Biochemist: The target is an MmgE/PrpD family protein from Cryptosporangium, possibly a single domain of it: MTPSSPYGPASFAEVYPDVVAAGSLATALGRAAADAGLDLGEIQAADPMVVLEWAEVRSVTPEGRPLWVRTTPFERVFGIDGRSHDGQRLRGGTSDLTEVARAAAAWRSGATFEEIRRAAAFLLP

The starting nanobody, numbered sequentially along its chain, is: DVQLVESGGGLVQPGGSLRLSCAASESISEKTILAWYRQGPGEQRELVAVIYPFDSTSYADSVKGRFTISRDNAKNMVYLLMSNLRPEDTAVYYCNRLRGGPWGQGTQVTVSS

Structure prediction before any mutation:
């Protein structure tokens, strides 16, 4: 494996030391949420092959699509993808897991798309 | 142990287009993260495009706006559509899982007038 891979062990740990220290993206996000006084409910990785790269915040409705959170390979960016209660696509990226936690908490509270964006300015319009 | 076989490379003029294919030997989970890498002459292998579950994508700055990664899970295929090709895109291109196993032989892309 060449050192040019952004997901080499040293390279990933340098970009995402918090995720490595937590052992998974789900745990890292849960810790960031707890530090901010937020409760995101159950956060799962779904596949042990991708525990560092992918996490799912459960919807408060049983049938609801989860909010997806991912690392990216080229630089420190946590991406999110989801859908607000009022049907708008939630997309964006930030280097700060606390901002992801705020967006997820607002989304879980049933906030509209515009309300979530006010809590999480990194989200695309 | 999934094997990934690259194809579709060739010689193309600058400004041209080419579509690379990556065939998986068996079904790949929809949650598998797949990627294209390339290695140019005398260079280290570099990541160029990633496709995440549910078709979320990420690209290296050098290829943004020119390359498109896609997947067809029913056919166990991953694709890289390359447009507006430049001589610096000349490389052997490889498909693999992100943080994946052994490398295939790759497919050569040569961009030359």
């Amino acid at each position: 494996m060449t050192p040019s891979s952004p997901y080499g062990p040293a390279s990933f740990a340098e970009v995402y030391p918090d995720v490595v220290a937590a052992g998974s993206l789900a745990t890292a996000l849960g810790r960031a949420a707890a530090d901010a006084g937020l409760d995101l409910g159950e956060i799962q990785a779904a596949d042990p092959m991708v525990v560092l790269e992918w996490a799912e915040v459960r919807s408060v409705t049983p049938e609801g699509r989860p909010l997806w959170v991912r690392t990216t390979p080229f630089e420190r960016v946590f991406g999110i993808d989801g859908r607000s209660h009022d049907g708008q696509r939630l997309r964006g990226g930030t280097s700060d897991l606390t901002e992801v936690a705020r967006a997820a908490a607002a989304w879980r509270s049933g906030a509209t798309f515009e309300e979530i964006r006010r809590a999480a300015a990194f989200l695309l319009p | 142990d999934v094997q990934l076989v690259e194809s579709g490379g060739g010689l193309v003029q600058p400004g041209g287009s080419l579509r690379l294919s990556c065939a998986a030997s068996e079904s790949i989970s929809e949650k598998t993260i797949l990627a294209w890498y390339r290695q140019g002459p005398g260079e280290q292998r570099e990541l160029v495009a990633v496709i995440y579950p549910f078709d979320s994508t990420s690209y290296a700055d050098s290829v943004k706006g020119r390359f498109t990664i896609s997947r067809d899970n029913a056919k166990n295929m991953v694709y890289l559509l390359m447009s507006n090709l430049r001589p610096e895109d000349t490389a052997v291109y490889y498909c693999n899982r992100l943080r994946g196993g052994p490398w295939g032989q790759g497919t050569q892309v040569t961009v030359s007038s």

Structural biologist: Every structure and binding outcome here is computed, not measured.

Biochemist: Could p.Phe54Trp + p.Leu98Tyr give the binder a tighter hold on the target?

Structural biologist: Yes, the predicted hold is tighter, and this mutant becomes the current lead. In CDR2, Phe54 lay against the target's Trp68; with the binder repositioned, Trp54 meets target Arg70, Thr72, Gly79 and Arg91. A broad indole suits arginine side chains, which may help. In CDR3, residue 98 trades target Tyr7 for Pro73, while binder Glu30 gains a salt bridge to target Arg65. Neither mutation can take sole credit.

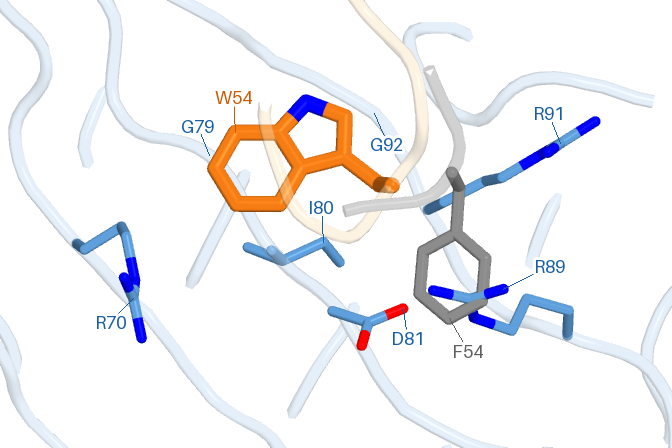
p.Phe54Trp near target Arg70, Gly79 and Arg91, with the old side chain gray, the new one orange and target residues blue. Only one of the repeated predictions is pictured each time, with dashes for its possible hydrogen bonds; the discussion ignores those that don't recur across predictions.

Biochemist: How would you characterise the impact of p.Lys31Glu + p.Ser58Trp + p.Arg99His on the bound state?

Structural biologist: It is predicted to be greatly destabilised. Lys31 in CDR1 paired with target Glu56 and touched Trp54, Trp68 and Arg70; in the shifted pose, Glu31 reaches only Ala46. His99 reduces a salt bridge with target Glu53 to a hydrogen bond. Trp58 adds target Pro73 to its Phe74 contact, apparently too little compensation.

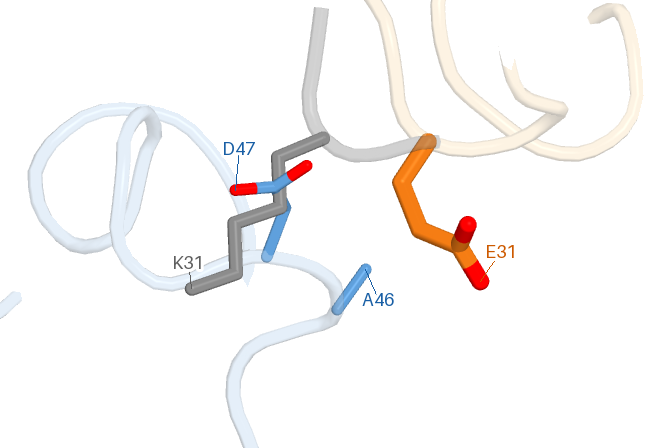
p.Lys31Glu beside target Ala46 and Asp47.

Biochemist: What does p.Ile33Gln + p.Trp54His do to the strength of the complex?

Structural biologist: It weakens it sharply in the prediction. Ile33 in CDR1 rested on target Arg70, whereas Gln33 only grazes the target's Trp54. His54 leaves the indole's site, hydrogen-bonding to target Arg65 and touching Trp68, Asp81 and Arg89. The smaller, more polar ring may be a poor substitute.

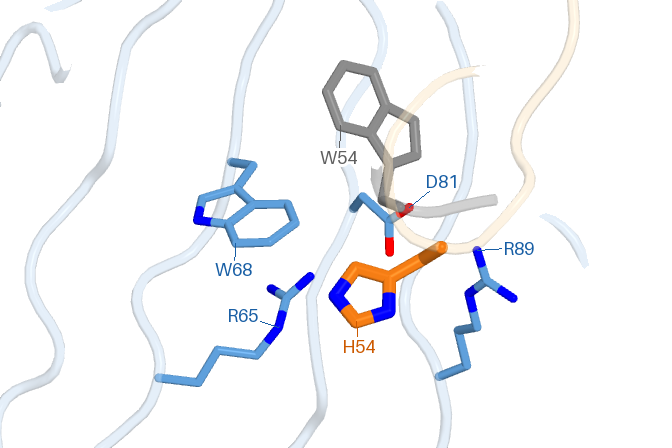
p.Trp54His among target Arg65, Trp68, Asp81 and Arg89.

Biochemist: Could p.Ser58Asp + p.Tyr59Leu + p.Arg99Pro tighten the hold?

Structural biologist: Yes, a tighter hold is predicted, making this the current lead. Ser58 in CDR2 touched only target Phe74; Asp58 adds Thr72, Pro73 and a salt bridge to Arg70, plausibly the main gain. Residue 59 skims target Phe74 before and after. Pro99 gives up the salt bridge to target Glu53, so that pairing seems dispensable. The pose also moves, leaving binder Trp54 on target Trp68 and Asp81, and Tyr98 on target Glu53.

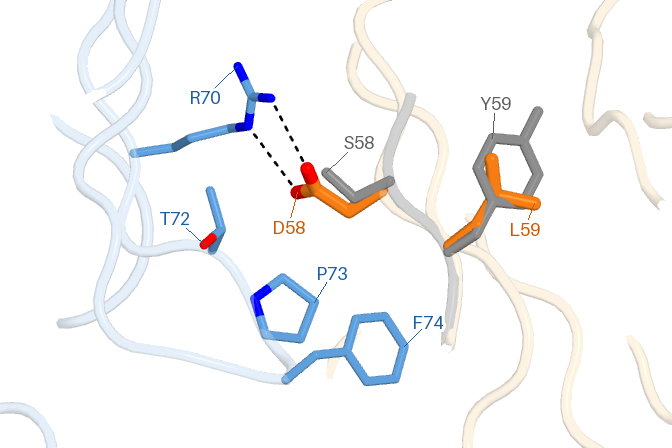
p.Ser58Asp + p.Tyr59Leu beside target Arg70, Thr72, Pro73 and Phe74.

Biochemist: How does p.Trp54Phe + p.Leu59Tyr + p.Tyr98Leu affect the bound state?

Structural biologist: It is severely destabilised in the prediction, with no reliable placement of the binder. All three positions revert to their starting residues. Shrinking the side chains that cover target Trp68, Asp81 and Glu53 seems likelier to matter than altering the marginal position 59.

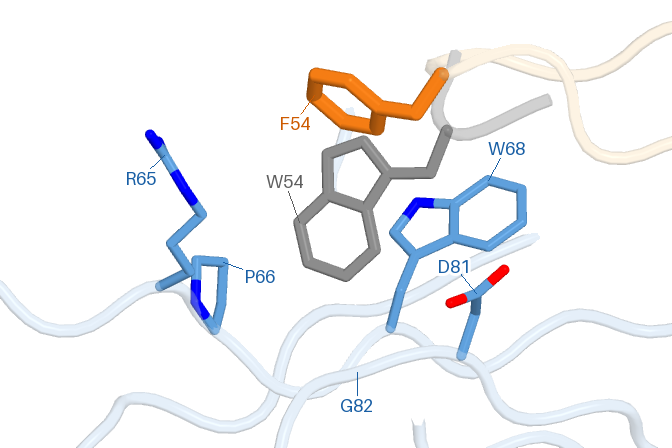
p.Trp54Phe near target Arg65, Trp68 and Asp81.

Biochemist: What does p.Ile33Ser + p.Asp55Gly + p.Pro99Lys do to the complex's strength?

Structural biologist: It is predicted to strengthen it, so this becomes the current lead. Pro99 only brushed the target, while Lys99 restores a salt bridge to target Glu53. Ser33 gives up most of isoleucine's contact with target Val50 and Trp54. Residue 55 has no lasting contact either way, though glycine may relax the loop, and binder Trp54 regains target Arg70. The contributions cannot be separated.

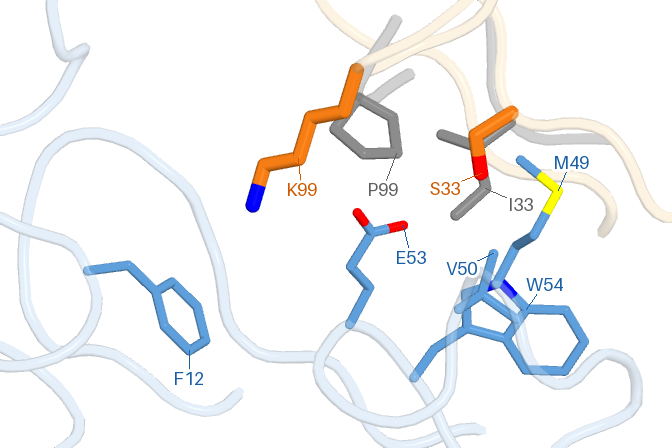
p.Ile33Ser + p.Pro99Lys near target Val50, Glu53 and Trp54.

Biochemist: Could p.Thr57Arg + p.Leu59Met + p.Tyr98Glu make the binder hold more tightly?

Structural biologist: No, the predicted hold is far looser, and the binder's position is uncertain. Glu98 replaces a ring lying against target Glu53 with a like charge, and Arg57 puts a positive charge where threonine grazed target Arg70. Either could repel. Leu59 had little contact to lose.

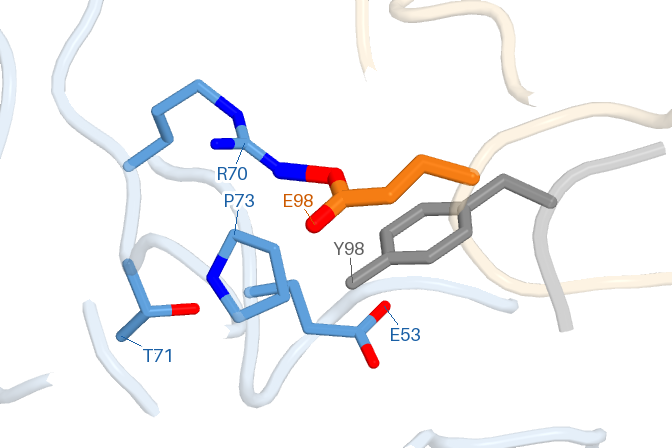
p.Tyr98Glu near target Glu53, Arg70 and Pro73.

Biochemist: What is the impact of p.Ser33Arg + p.Pro53Leu + p.Ser56Thr on the bound state?

Structural biologist: Its predicted stability is essentially unaltered, so the current lead stays. Arg33 reaches further than serine, lying against target Val50 and Trp54 and pairing with Glu53. Leu53 keeps proline's contact with target Trp54, and Thr56 keeps serine's hydrogen bond to target Asp81 while adding Trp68. However, the binder's Trp54 exchanges target Trp54 and Arg70 for Arg65 and Arg89, so gains and losses may cancel.

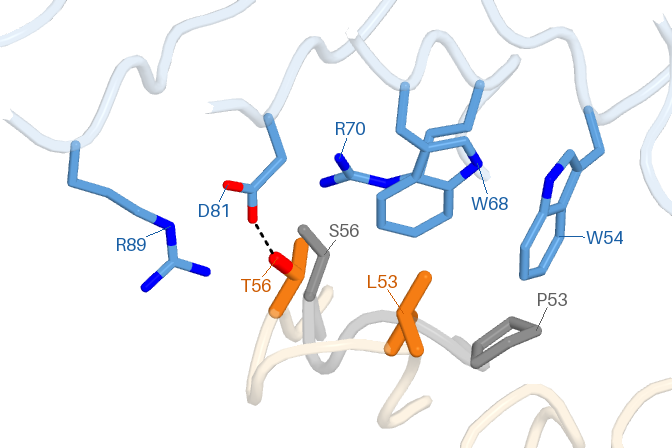
p.Ser56Thr + p.Pro53Leu near target Trp54, Trp68 and Asp81.

Biochemist: What does p.Tyr52Ile + p.Tyr98Leu do to binding strength?

Structural biologist: It weakens it greatly in the prediction, and no trustworthy arrangement emerges. Tyr52 in CDR2 rested on target Arg70, and Tyr98 on target Glu53. Aliphatic replacements lack both the flat ring and the hydroxyl, which may suit those charged neighbours.

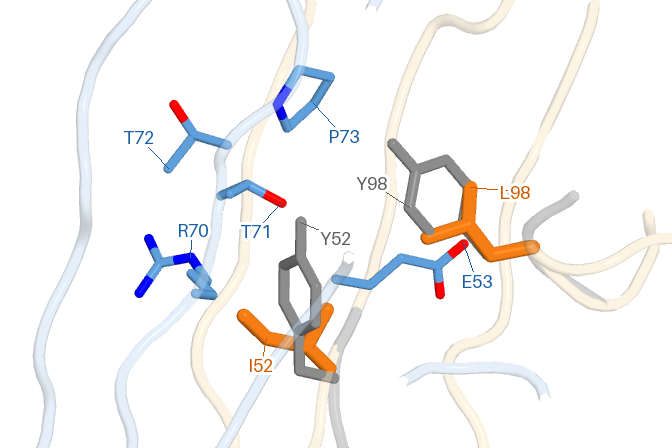
p.Tyr52Ile + p.Tyr98Leu near target Glu53, Arg70 and Pro73.

Biochemist: Could p.Tyr52Phe + p.Tyr98Leu give a tighter hold?

Structural biologist: No, a much looser one is predicted, again without a dependable pose. Keeping a ring at 52 for target Arg70 is not enough. The missing hydroxyl could matter, but p.Tyr98Leu is shared with the previous mutant and could account for both results.

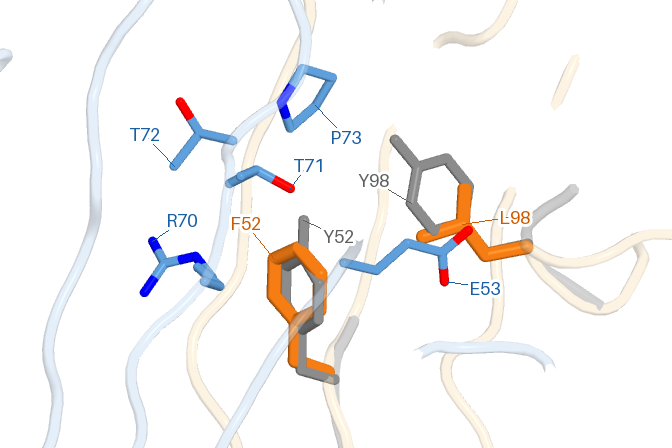
p.Tyr52Phe + p.Tyr98Leu near target Glu53, Arg70 and Pro73.

Biochemist: How would you describe the bound state with p.Tyr52Trp + p.Leu59Ile + p.Lys99Glu?

Structural biologist: It is predicted to be about as stable, and the current lead is kept. Trp52 retains tyrosine's contact with target Arg70 and extends to Glu53 and Trp54. Glu99 loses the salt bridge to target Glu53 and lies against Val50 instead, while Ile59 skims Phe74 as leucine did. The larger ring may offset the lost charge pair.

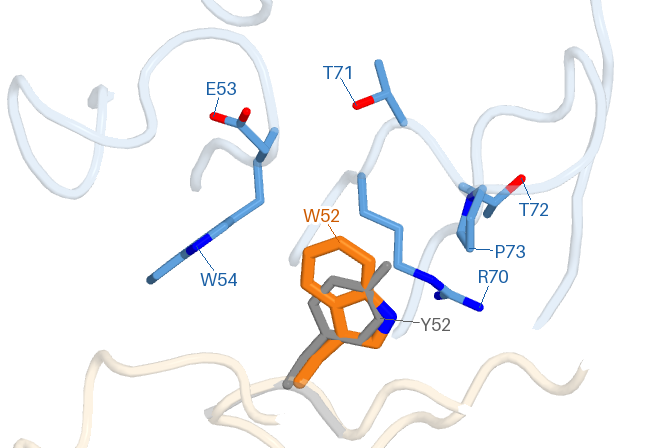
p.Tyr52Trp beside target Glu53, Trp54 and Arg70.

Biochemist: What does p.Tyr52Phe + p.Trp54Phe + p.Lys99Phe do to the strength of the complex?

Structural biologist: The prediction is a far weaker complex with no settled geometry. Binder Trp54 spanned target Trp54, Trp68, Arg70 and Asp81, which a smaller ring may not manage. Phenylalanine also removes the hydroxyl at 52 and the charge that paired residue 99 with target Glu53.

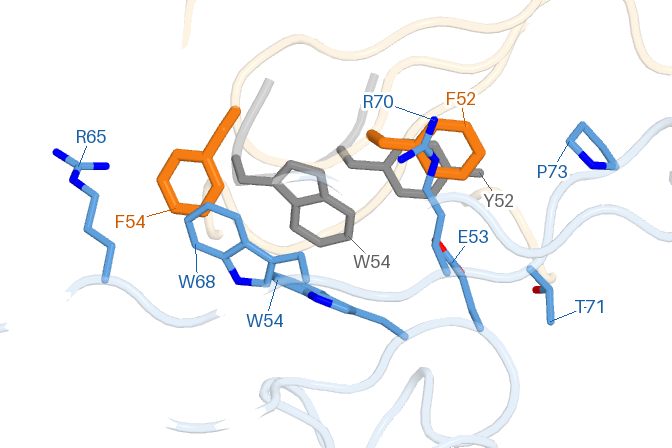
p.Trp54Phe + p.Tyr52Phe near target Trp54, Trp68 and Arg70.

Biochemist: Could p.Pro53Met + p.Trp54Tyr + p.Asp58Gln tighten the binder's grip?

Structural biologist: No, the predicted grip is much looser, and the binder cannot be placed with assurance. Gln58 lacks the charge that paired aspartate with target Arg70, and Tyr54 offers less surface than tryptophan. Met53 replaces a rigid proline that sat against target Trp54. Any of these could contribute.

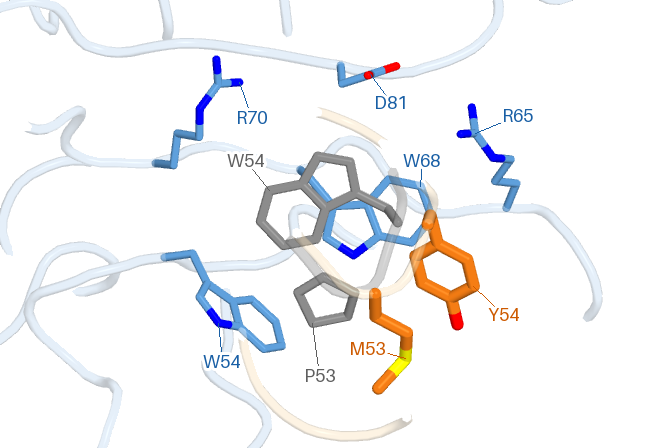
p.Trp54Tyr + p.Pro53Met near target Trp54, Trp68, Arg70 and Asp81.

Biochemist: How does the bound state respond to p.Tyr52Thr + p.Ser56Gly + p.Asp58Gly?

Structural biologist: It is strongly destabilised in the prediction, leaving the pose unresolved. CDR2 loses the ring and the carboxylate that met target Arg70, along with the hydroxyl that bonded to target Asp81. The added glycines may also make the loop too flexible.

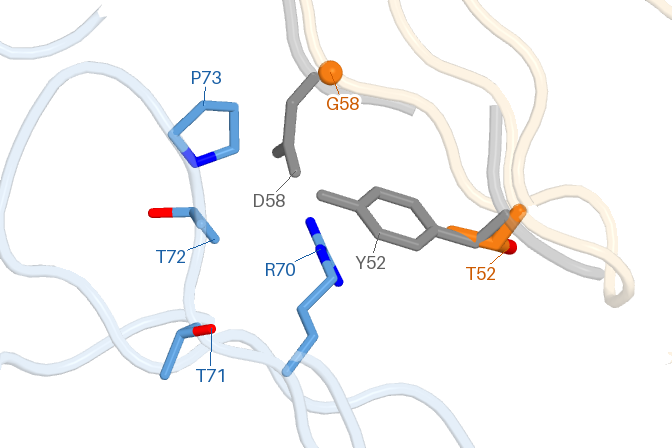
p.Tyr52Thr + p.Asp58Gly near target Arg70, Thr72 and Pro73.

Biochemist: What does p.Lys31Met + p.Leu59Phe do to the complex's strength?

Structural biologist: It is predicted to weaken it greatly, with no credible binding mode. Lys31 touched only target Ala46, and Leu59 hardly reached target Phe74, so the contacts do not explain a loss this large.

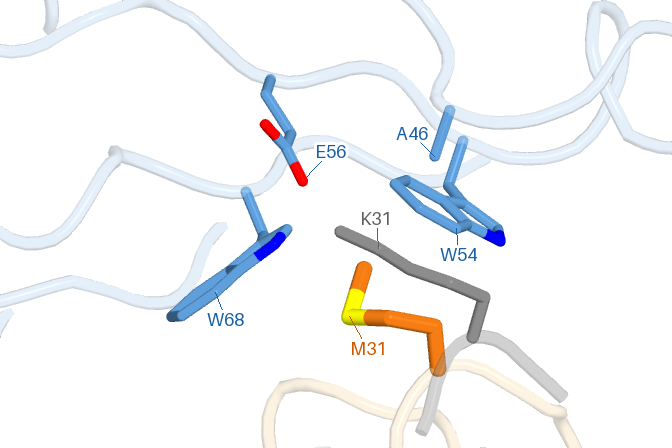
p.Lys31Met near target Ala46, Trp54 and Glu56.

Biochemist: Could p.Val50Phe + p.Tyr52Phe + p.Tyr98Ala give a firmer hold?

Structural biologist: No, the predicted hold is far looser and its geometry unclear. Binder Val50 only grazed target Pro73, but phenylalanine could crowd that spot. Ala98 removes the ring lying on target Glu53, and Phe52 again drops the hydroxyl from the residue beside target Arg70.

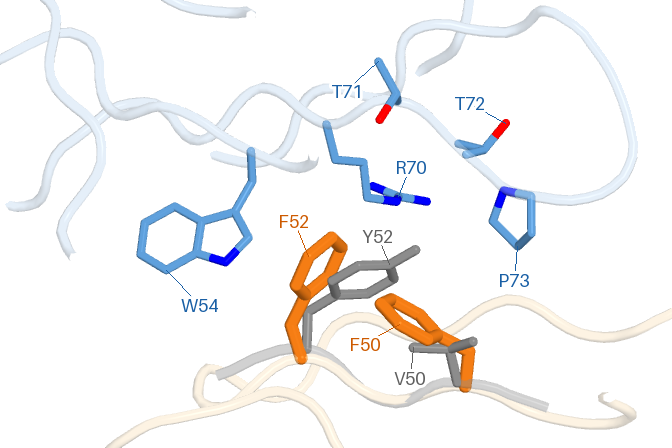
p.Tyr52Phe + p.Val50Phe near target Arg70, Thr72 and Pro73.

Biochemist: How would you characterise the effect of p.Thr32Asp + p.Leu59Tyr on the bound state?

Structural biologist: The prediction has it heavily destabilised. Thr32 in CDR1 had no persistent contact, whereas Asp32 forms a salt bridge with target Arg70 in a shifted pose. Tyr59 skims target Phe74, as leucine did. The contacts give no clear cause, and a new salt bridge evidently guarantees nothing.

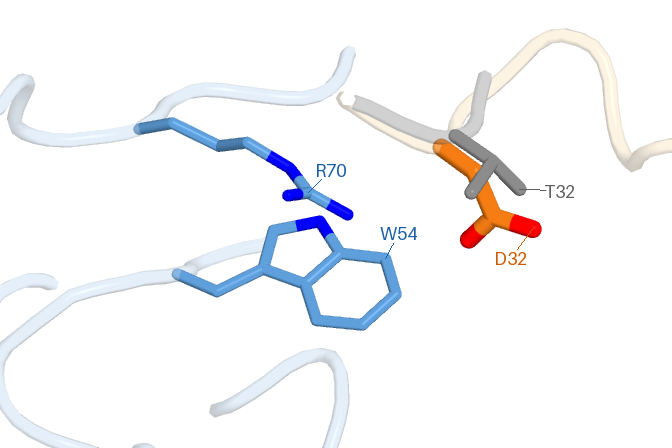
p.Thr32Asp beside target Trp54 and Arg70.

Biochemist: What does p.Pro53Leu + p.Ser56Tyr + p.Lys99Ile do to binding strength?

Structural biologist: It weakens it substantially in the prediction. Ile99 swaps the salt bridge for packing against target Phe12, Leu52 and Glu53. Tyr56 loses serine's hydrogen bond to target Asp81, and residue 53 moves from target Trp54 to Asp47 and Val50. As the binder shifts, framework Tyr37, Gln44 and Arg45 lose packing against target Pro3 and Ser4. Leu53 was tolerated earlier, so I suspect the other mutations more.

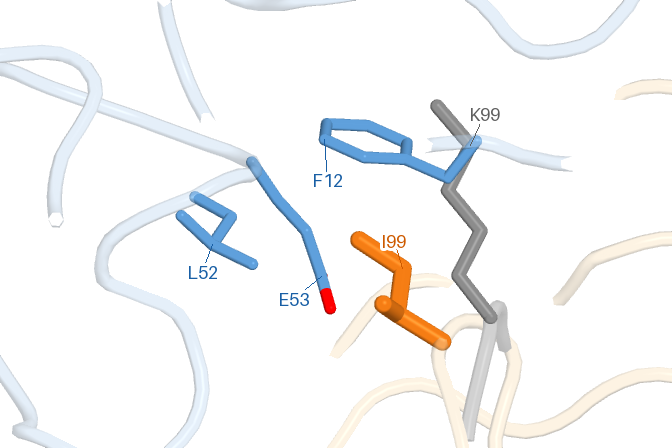
p.Lys99Ile among target Phe12, Leu52 and Glu53.

Biochemist: Which design is best overall?

Structural biologist: The current lead, carrying p.Ile33Ser + p.Phe54Trp + p.Asp55Gly + p.Ser58Asp + p.Tyr59Leu + p.Leu98Tyr + p.Arg99Lys. It is predicted to bind far better than the starting nanobody, with a confidently modelled interface.

Its sequence is: DVQLVESGGGLVQPGGSLRLSCAASESISEKTSLAWYRQGPGEQRELVAVIYPWGSTDLADSVKGRFTISRDNAKNMVYLLMSNLRPEDTAVYYCNRYKGGPWGQGTQVTVSS

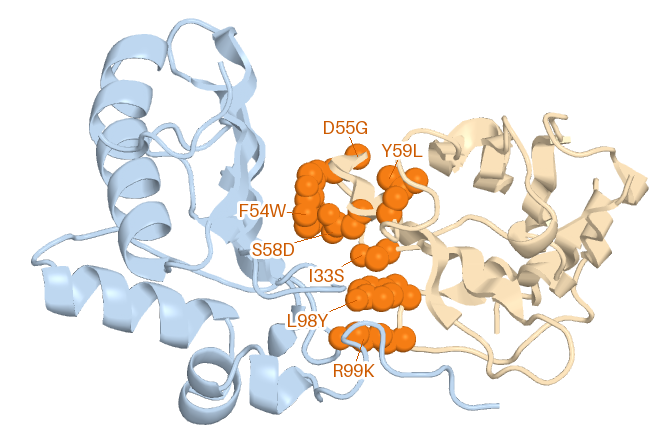
The whole final complex, with the target pale blue, the binder pale orange and side chains that differ from the start as orange spheres.

Biochemist: What does this target want from a binder?

Structural biologist: The predictions favor a CDR2 built around target Arg70: tryptophan at 54 to cover it along with Trp68 and Asp81, aspartate at 58 to pair with it, and tyrosine or tryptophan at 52 to lie against it. Serine or threonine at 56 supplies a hydrogen bond to target Asp81. In CDR3, they favor tyrosine at 98 against target Glu53, with lysine at 99 a useful but replaceable partner for that acid.

The framework carries contacts too. Binder Tyr37, Gln44, Arg45 and Trp103 hold the target's N-terminus, while Leu47 and Ala60 cover the patch formed by target Pro6, Pro73 and Phe74.

The predictions disfavor smaller rings at 54, replacing Tyr98, Asp58 or Lys31, and bulk at 56. Because every mutant combines mutations, these preferences are inferences, and none is established for a single residue alone.